Mutating a nanobody against the FAD-binding domain of carnitine monooxygenase reductase

The target was the FAD-binding FR-type domain of the Escherichia coli carnitine monooxygenase reductase subunit.

Target sequence: YQMFEVQVSQVEPLTEQVKRFTLVATDGKPLPAFTGGSHVIVQMSDGDNQYSNAYSLLSSPHDTSCYQIAVRLEENSRGGSRFLHQQVKVGDRLTISTPNNLFALI

Starting nanobody, numbered sequentially rather than by an antibody scheme: DVQLVESGGGLVQPGGSLRLSCAASGFTSRFGTMGWFRQAPGKEREFIGAIFLKSGDTYYAVSEKGRFTISRDNSKNTLYLQMNSLRPEDTAVYYCAASRWIPEDGYELLYPYWGQGTLVTVSS

Co-folded model of the target and the binder:
Amino acid sequence: YQMFEVQVSQVEPLTEQVKRFTLVATDGKPLPAFTGGSHVIVQMSDGDNQYSNAYSLLSSPHDTSCYQIAVRLEENSRGGSRFLHQQVKVGDRLTISTPNNLFALI
Amino acid sequence: DVQLVESGGGLVQPGGSLRLSCAASGFTSRFGTMGWFRQAPGKEREFIGAIFLKSGDTYYAVSEKGRFTISRDNSKNTLYLQMNSLRPEDTAVYYCAASRWIPEDGYELLYPYWGQGTLVTVSS
Repeated sequence: YQMFEVQVSQVEPLTEQVKRFTLVATDGKPLPAFTGGSHVIVQMSDGDNQYSNAYSLLSSPHDTSCYQIAVRLEENSRGGSRFLHQQVKVGDRLTISTPNNLFALI
Repeated sequence: DVQLVESGGGLVQPGGSLRLSCAASGFTSRFGTMGWFRQAPGKEREFIGAIFLKSGDTYYAVSEKGRFTISRDNSKNTLYLQMNSLRPEDTAVYYCAASRWIPEDGYELLYPYWGQGTLVTVSS
């Protein structure tokens, strides 16, 4: 897979522990298409540490205007999900992978 | 070129112990994480655990029951898996894996670098 930059257009608290992030292309163009059950890898840095995690794509596979991910923050989170919850705001940019679907191999 | 080479696999009797090694070479100074996976015949690859190279902290799969211990030798770029109280269901190919990043969990696509594996057979 390839890594590319997106922009956070919306951050929505869904529960005390879950936020939904809406991601759009930085140039206003369509995002790469995906299939149901796909995920993206998000790479994150807090200046001292570099984190990575996979998040499932929740938006319609046929809607290439955005991606949506739901991020759960747990008490034992090692850093990536905590970074998204605590430091990422609307307008911020993230580096993500193109969509992956392990079940597509089956 | 980054290379990961596992060794120490073989035949062991139930209740026995075995220590696997993973020698890392190439541009390994950029690794943030090294870990162990295994794949039993006919099963999906399973995460065992990982070590975060900056802090030395270890992390084990939720299913891990405390029989396995991950450690490293910083001077030799070597990762170890100590396996105790082995059972026939531990028979698998064991893989060393690495990432530049700190993965949130044991998802295999978070680990870009892989060894070729070493076979462990637990049988009487």

Nothing here was measured; all structures and binding effects are computational predictions.

Trial 1 made two mutations in the nanobody's CDR3, E to S at position 104 and D to W at position 105. E104 hydrogen bonded to target S81 and the backbones of S52 and G80, while D105 only grazed target N53. The variant scored below the starting design and could not be placed reliably on the target. Serine was probably too short to replace glutamate, though the bulky tryptophan may also have interfered.

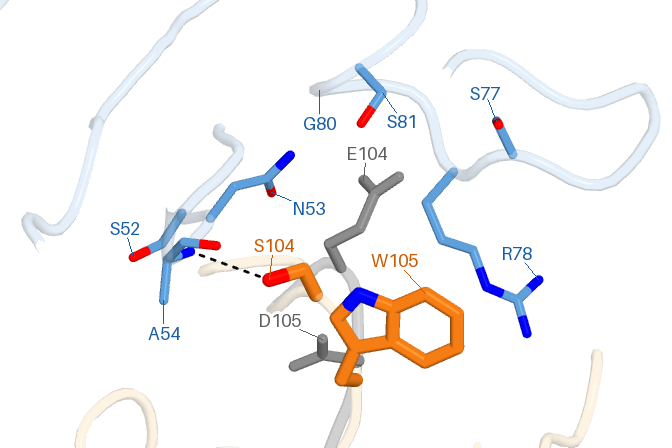
E to S at position 104 and D to W at position 105, with old side chains gray, new ones orange and target residues, including N53, G80 and S81, blue. Each close-up shows one of several predicted models, with close polar atoms joined by dashes; some don't hold up in repeat predictions, and the text doesn't count them.

Trial 2 combined F to Q at position 52, in CDR2, with E to Q at position 104. F52 lay against target R78, near the G80 and S81 partners of E104. The modelled interaction got weaker, and no dependable pose emerged. Glutamine keeps glutamate's length without its charge, so charge may matter here, but losing the ring beside R78 is another explanation.

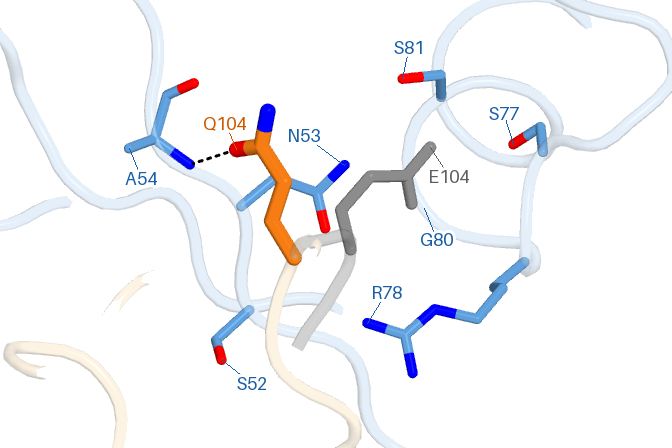
E to Q at position 104, with target S77, R78, G80 and S81.

Trial 3 changed W to F at position 101, where the indole rested on target Q43, Q50, Y51 and S52. This scored above the starting design and became the parent sequence. Phenylalanine kept those partners, and binder E104 gained a hydrogen bond to target S77. The smaller ring apparently covered this strand surface well enough, perhaps letting the loop settle more favorably.

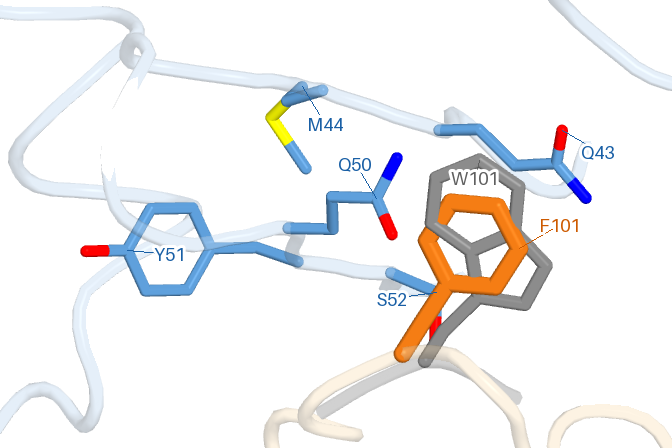
W to F at position 101, with target Q43, Q50, Y51 and S52.

In trial 4, D to I at position 57 accompanied F to V at position 101. In the parent sequence, D57 formed a salt bridge with target R78, and F101 covered the patch around target Y51. The modelled interaction became far weaker, with no well-defined complex. Isoleucine cannot form a salt bridge and valine offers much less surface than a ring, so either could have contributed.

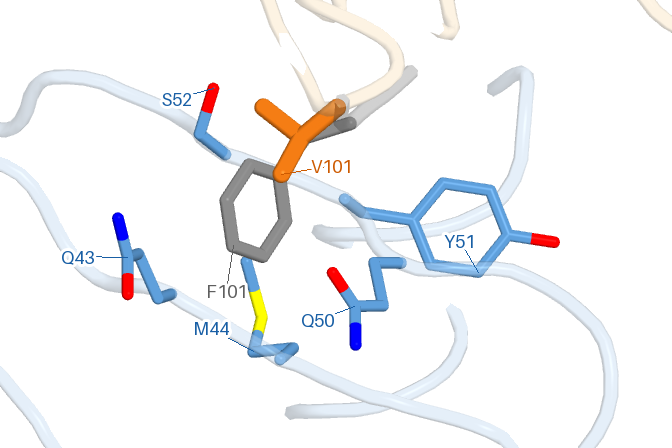
F to V at position 101, with target Q43, Q50, Y51 and S52.

Trial 5 introduced I to E at position 102 and D to H at position 105. I102 sat against target N49 and Y51 and paired its backbone with Q50 and S52, whereas D105 hardly reached the target. The pair scored far below the parent sequence, leaving the binding mode uncertain. A charge at 102 plausibly disturbed the packing that supported this backbone pairing, although the histidine's effect was not separated out.

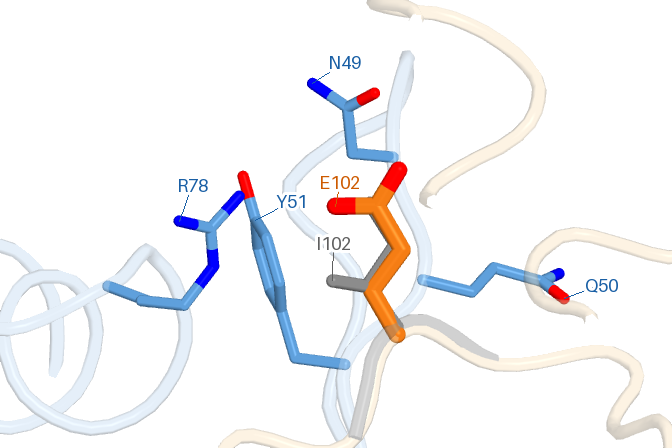
I to E at position 102, with target N49, Q50 and Y51.

Trial 6 replaced two aromatics, F to Q at position 101 and Y to M at position 107. F101 lay across the target's strands, and Y107 both touched and hydrogen bonded to target H39. A much weaker modelled interaction followed, without a trustworthy pose. Flexible side chains may have been poor substitutes for flat, rigid rings at one or both sites.

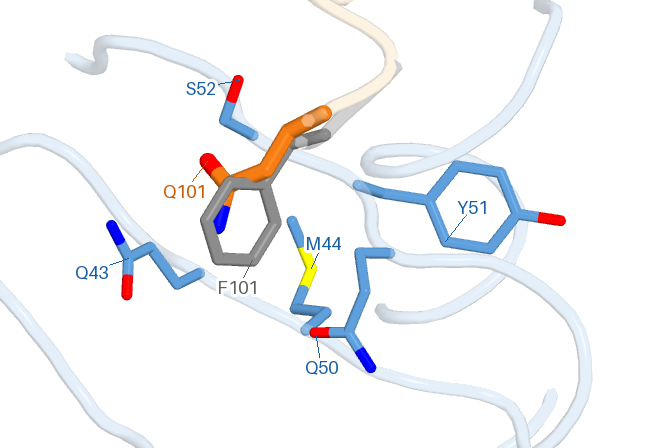
F to Q at position 101, with target Q43, Q50, Y51 and S52.

Trial 7 paired F to L at position 31, in CDR1, with D to E at position 57. F31 had no consistent target contact, and D57 had its salt bridge to target R78. The variant scored about level with the parent sequence and was not kept. Neither new residue held a steady contact, which suggests that the salt bridge was dispensable.

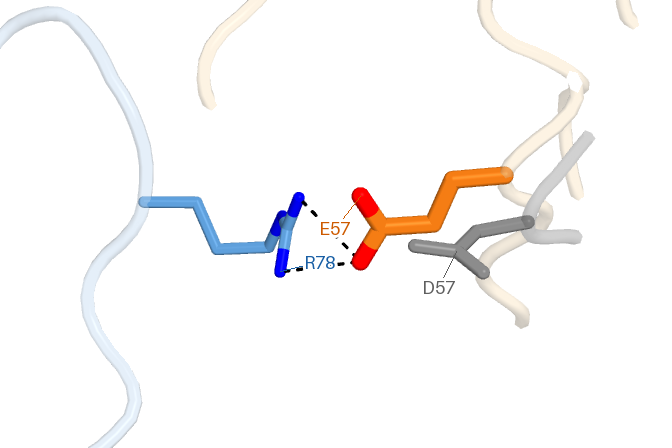
D to E at position 57, with target R78.

Trial 8 tested D to Y at position 57 and P to D at position 103. D57 paired with target R78, and P103 brushed target S52 and R78. This design scored far below the parent sequence and had no reliable placement. Since trial 7 had tolerated losing the salt bridge, the likelier causes were tyrosine's bulk or a new negative charge beside binder E104.

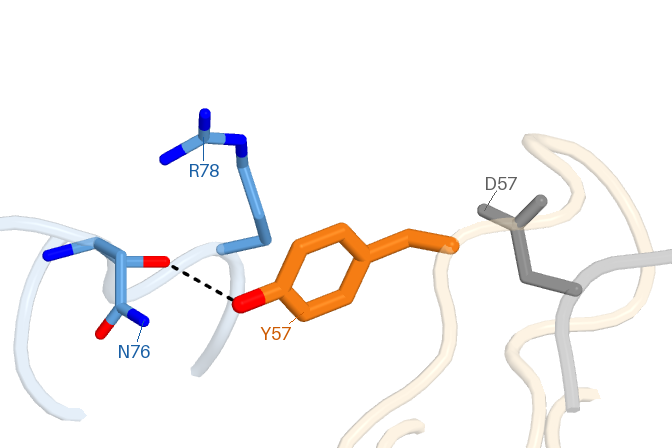
D to Y at position 57, with target N76 and R78.

Trial 9 made D to E at position 57 alone, lengthening the acidic partner of target R78. The modelled interaction was essentially unchanged, so the parent sequence kept D57. This time glutamate formed the salt bridge. Similar outcomes with and without that contact suggest it contributed little, as is common for ion pairs exposed to water.

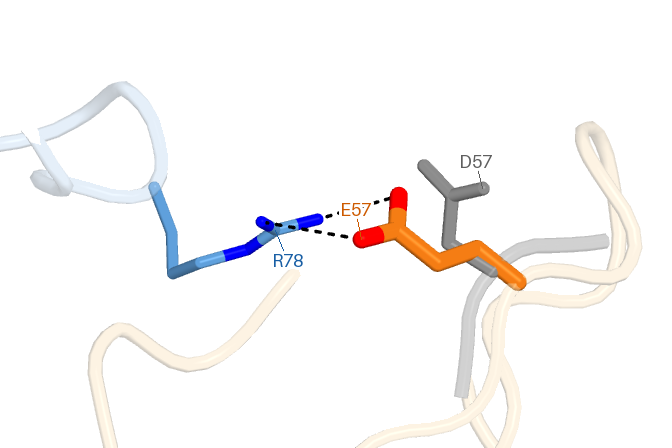
D to E at position 57, with target R78.

Trial 10 changed L to I at position 110, where leucine nestled against target I41, S52 and N53. The modelled interaction got far weaker, and the pose became uncertain. Isoleucine has the same size and similar hydrophobicity but branches closer to the backbone, so this site probably depended on leucine's shape or the loop conformation it allowed.

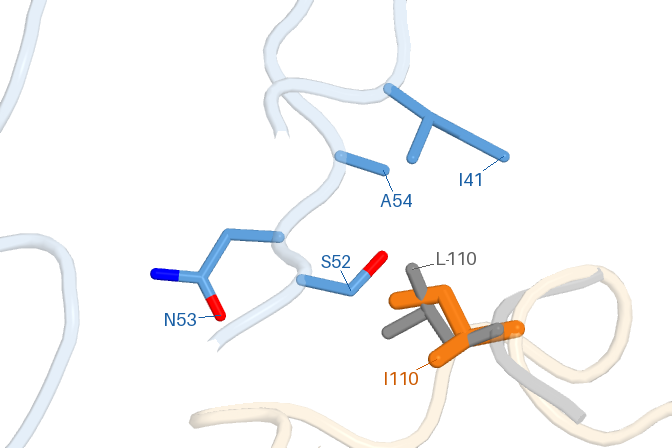
L to I at position 110, with target I41, S52, N53 and A54.

Trial 11 brought together P to G at position 103 and L to I at position 109. P103 made only glancing contact, while L109 touched target N100 and hydrogen bonded through its backbone to target Y1. The result scored below the parent sequence, with no clear docking arrangement. Glycine may have loosened the loop, or isoleucine's branching may have fitted poorly in this background.

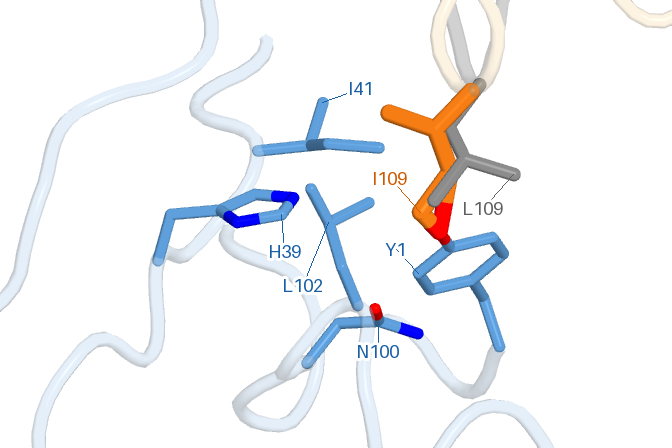
L to I at position 109, with target Y1, H39 and N100.

Trial 12 made P to L at position 103 and L to E at position 109, again replacing the proline near target S52 and the leucine by target Y1 and N100. The modelled interaction got stronger, and both mutations entered the parent sequence. L103 now packed against target S52, while E109 contacted target I41 and hydrogen bonded to H39. Meanwhile, binder Y107 lost its contacts with H39, and E104 lost its backbone bond to S52 but gained packing against target G79. The new contacts seemingly outweighed the losses, though neither mutation can be credited alone.

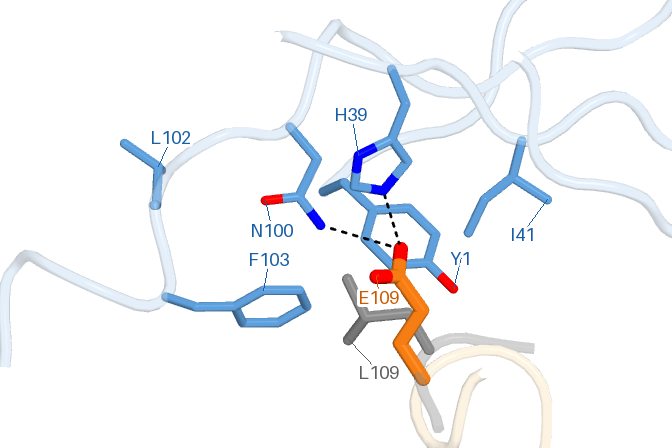
L to E at position 109, with target Y1, H39 and I41.

Trial 13 combined F to D at position 52 with E to Y at position 104. F52 now only skimmed target R78, but E104 hydrogen bonded to target N53, S77, S81 and the G79 backbone. The variant scored far below the parent sequence and gave no credible pose. A carboxylate suits a site lined with hydroxyls and backbone amides, and tyrosine probably could not fit that network, although the mutation at 52 may have added to the loss.

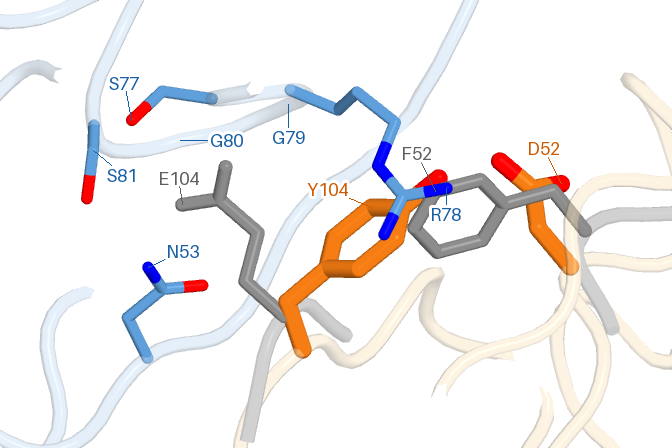
E to Y at position 104 and F to D at position 52, with target N53, S77, R78 and S81.

In trial 14, F to H at position 101 came with E to M at position 109. F101 covered the patch around target Y51, and E109 engaged target H39 and I41. The modelled interaction stayed about the same, and neither mutation was carried forward. H101 kept the ring's contacts and added a hydrogen bond to target S52, while M109 leaned on target Y1. Histidine therefore looked like a workable ring here, unless opposing effects cancelled.

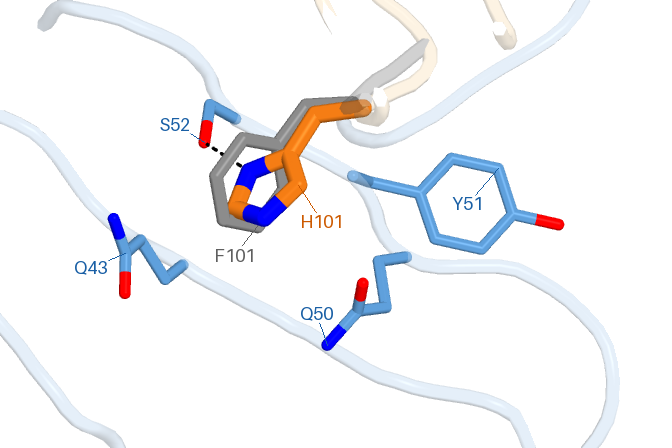
F to H at position 101, with target Q43, Q50, Y51 and S52.

Trial 15 tried E to Y at position 104 and E to H at position 109, replacing the glutamates bonded to the target's S77 to S81 segment and H39, respectively. The modelled interaction weakened greatly, and no settled complex was predicted. Position 109 had already accepted quite different side chains, making the loss of E104 the stronger suspect.

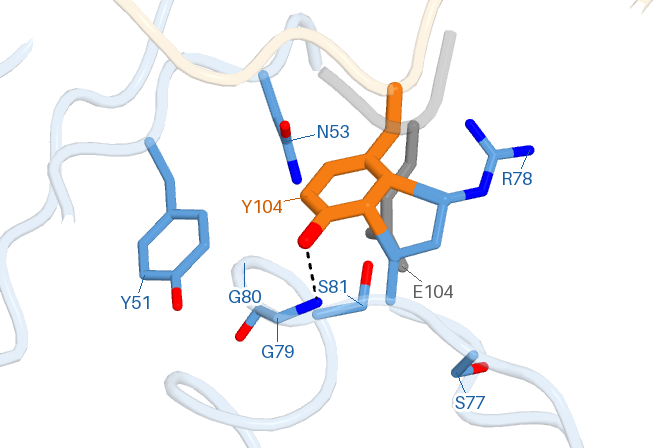
E to Y at position 104, with target N53, S77, G79 and S81.

Trial 16 introduced D to Q at position 105 and E to V at position 109. D105 lightly touched target N53 and A54, and E109 contacted target H39 and I41. Scoring far above the parent sequence, this variant replaced it. Q105 lay against target N53 and hydrogen bonded to the A54 backbone, V109 packed against target Y1 and F103, and binder L110 gained contact with N53. Glutamine's longer reach and hydrogen-donating amide may have helped, as may valine's nonpolar fit against aromatic rings.

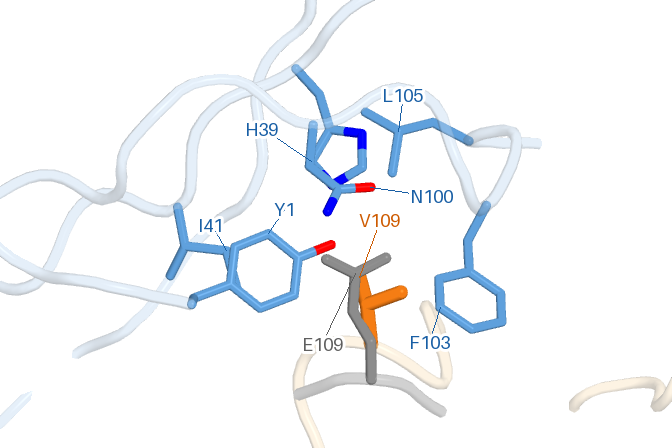
E to V at position 109, with target Y1, H39, I41 and F103.

Trial 17 restored two starting residues, F to W at position 101 and L to P at position 103. F101 spanned target Q43 and Q50 to S52, and L103 also rested on S52. The design scored far below the parent sequence, and its position on the target was unresolved. Both residues had been accommodated at the start, so the altered loop may have become less accepting of a larger ring or a constrained backbone.

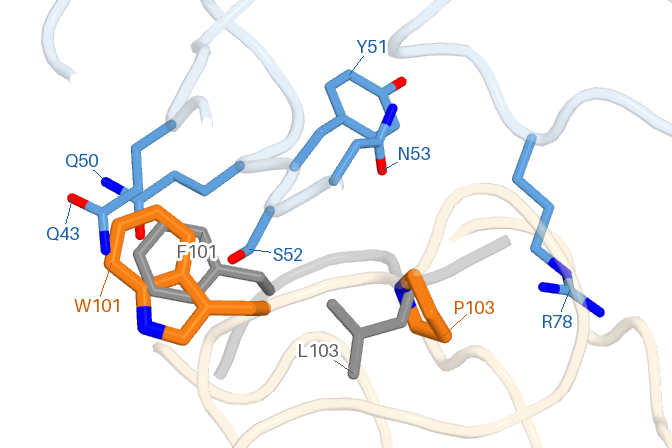
F to W at position 101 and L to P at position 103, with target Q43, Q50, Y51 and S52.

Trial 18 made D to P at position 57 and F to I at position 101, replacing the partner of target R78 and the ring on the target's strands. The modelled interaction got weaker, so the parent sequence stood. P57 made no lasting contact, and I101 retained target Q50, Y51 and S52 but missed Q43. Reduced coverage could explain the drop, as could proline's effect on the CDR2 backbone.

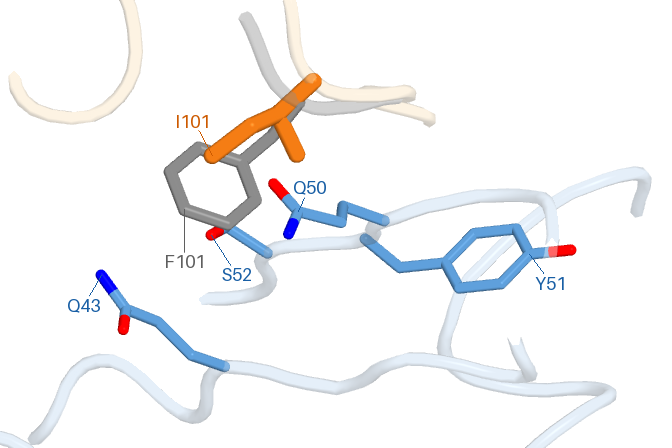
F to I at position 101, with target Q43, Q50, Y51 and S52.

The best design overall came from trial 16 and scored far above the start, with a confidently predicted interface. Its net mutations were W to F at position 101, P to L at position 103, D to Q at position 105 and L to V at position 109.

Final sequence: DVQLVESGGGLVQPGGSLRLSCAASGFTSRFGTMGWFRQAPGKEREFIGAIFLKSGDTYYAVSEKGRFTISRDNSKNTLYLQMNSLRPEDTAVYYCAASRFILEQGYEVLYPYWGQGTLVTVSS

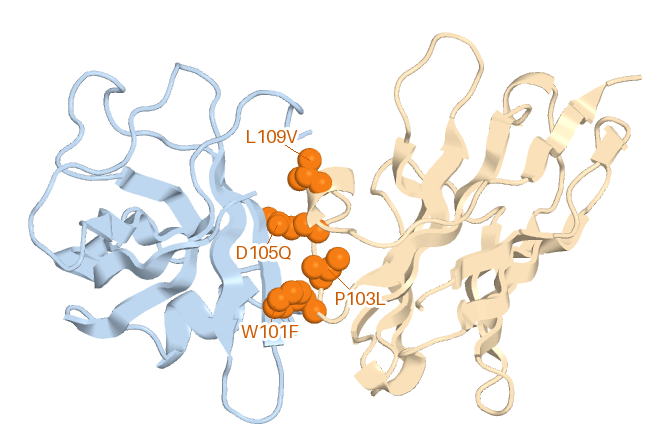
The whole final complex, with the target pale blue, the binder pale orange and side chains that differ from the start as orange spheres.

For this target, the predictions favored an interface carried mainly by CDR3. Its core was a modest aromatic ring at binder position 101, with phenylalanine preferred to tryptophan, then I102 pairing its backbone with target Q50 and S52, glutamate at 104 reaching the target's S77 to S81 segment, and leucine at 110 against target I41. Leucine at 103, glutamine at 105 and valine at 109 added packing or a hydrogen bond, though each arrived with another mutation. Binder Y107 covered target A54, L105 and I106, while the salt bridge from binder D57 seemed secondary.

The clearest thing to avoid was isoleucine at 110, which sharply weakened the modelled interaction by itself. On the less direct evidence of paired mutations, the predictions also disfavored replacing E104 or Y107, putting a nonaromatic residue at 101, and adding an acidic side chain at 102 or 103.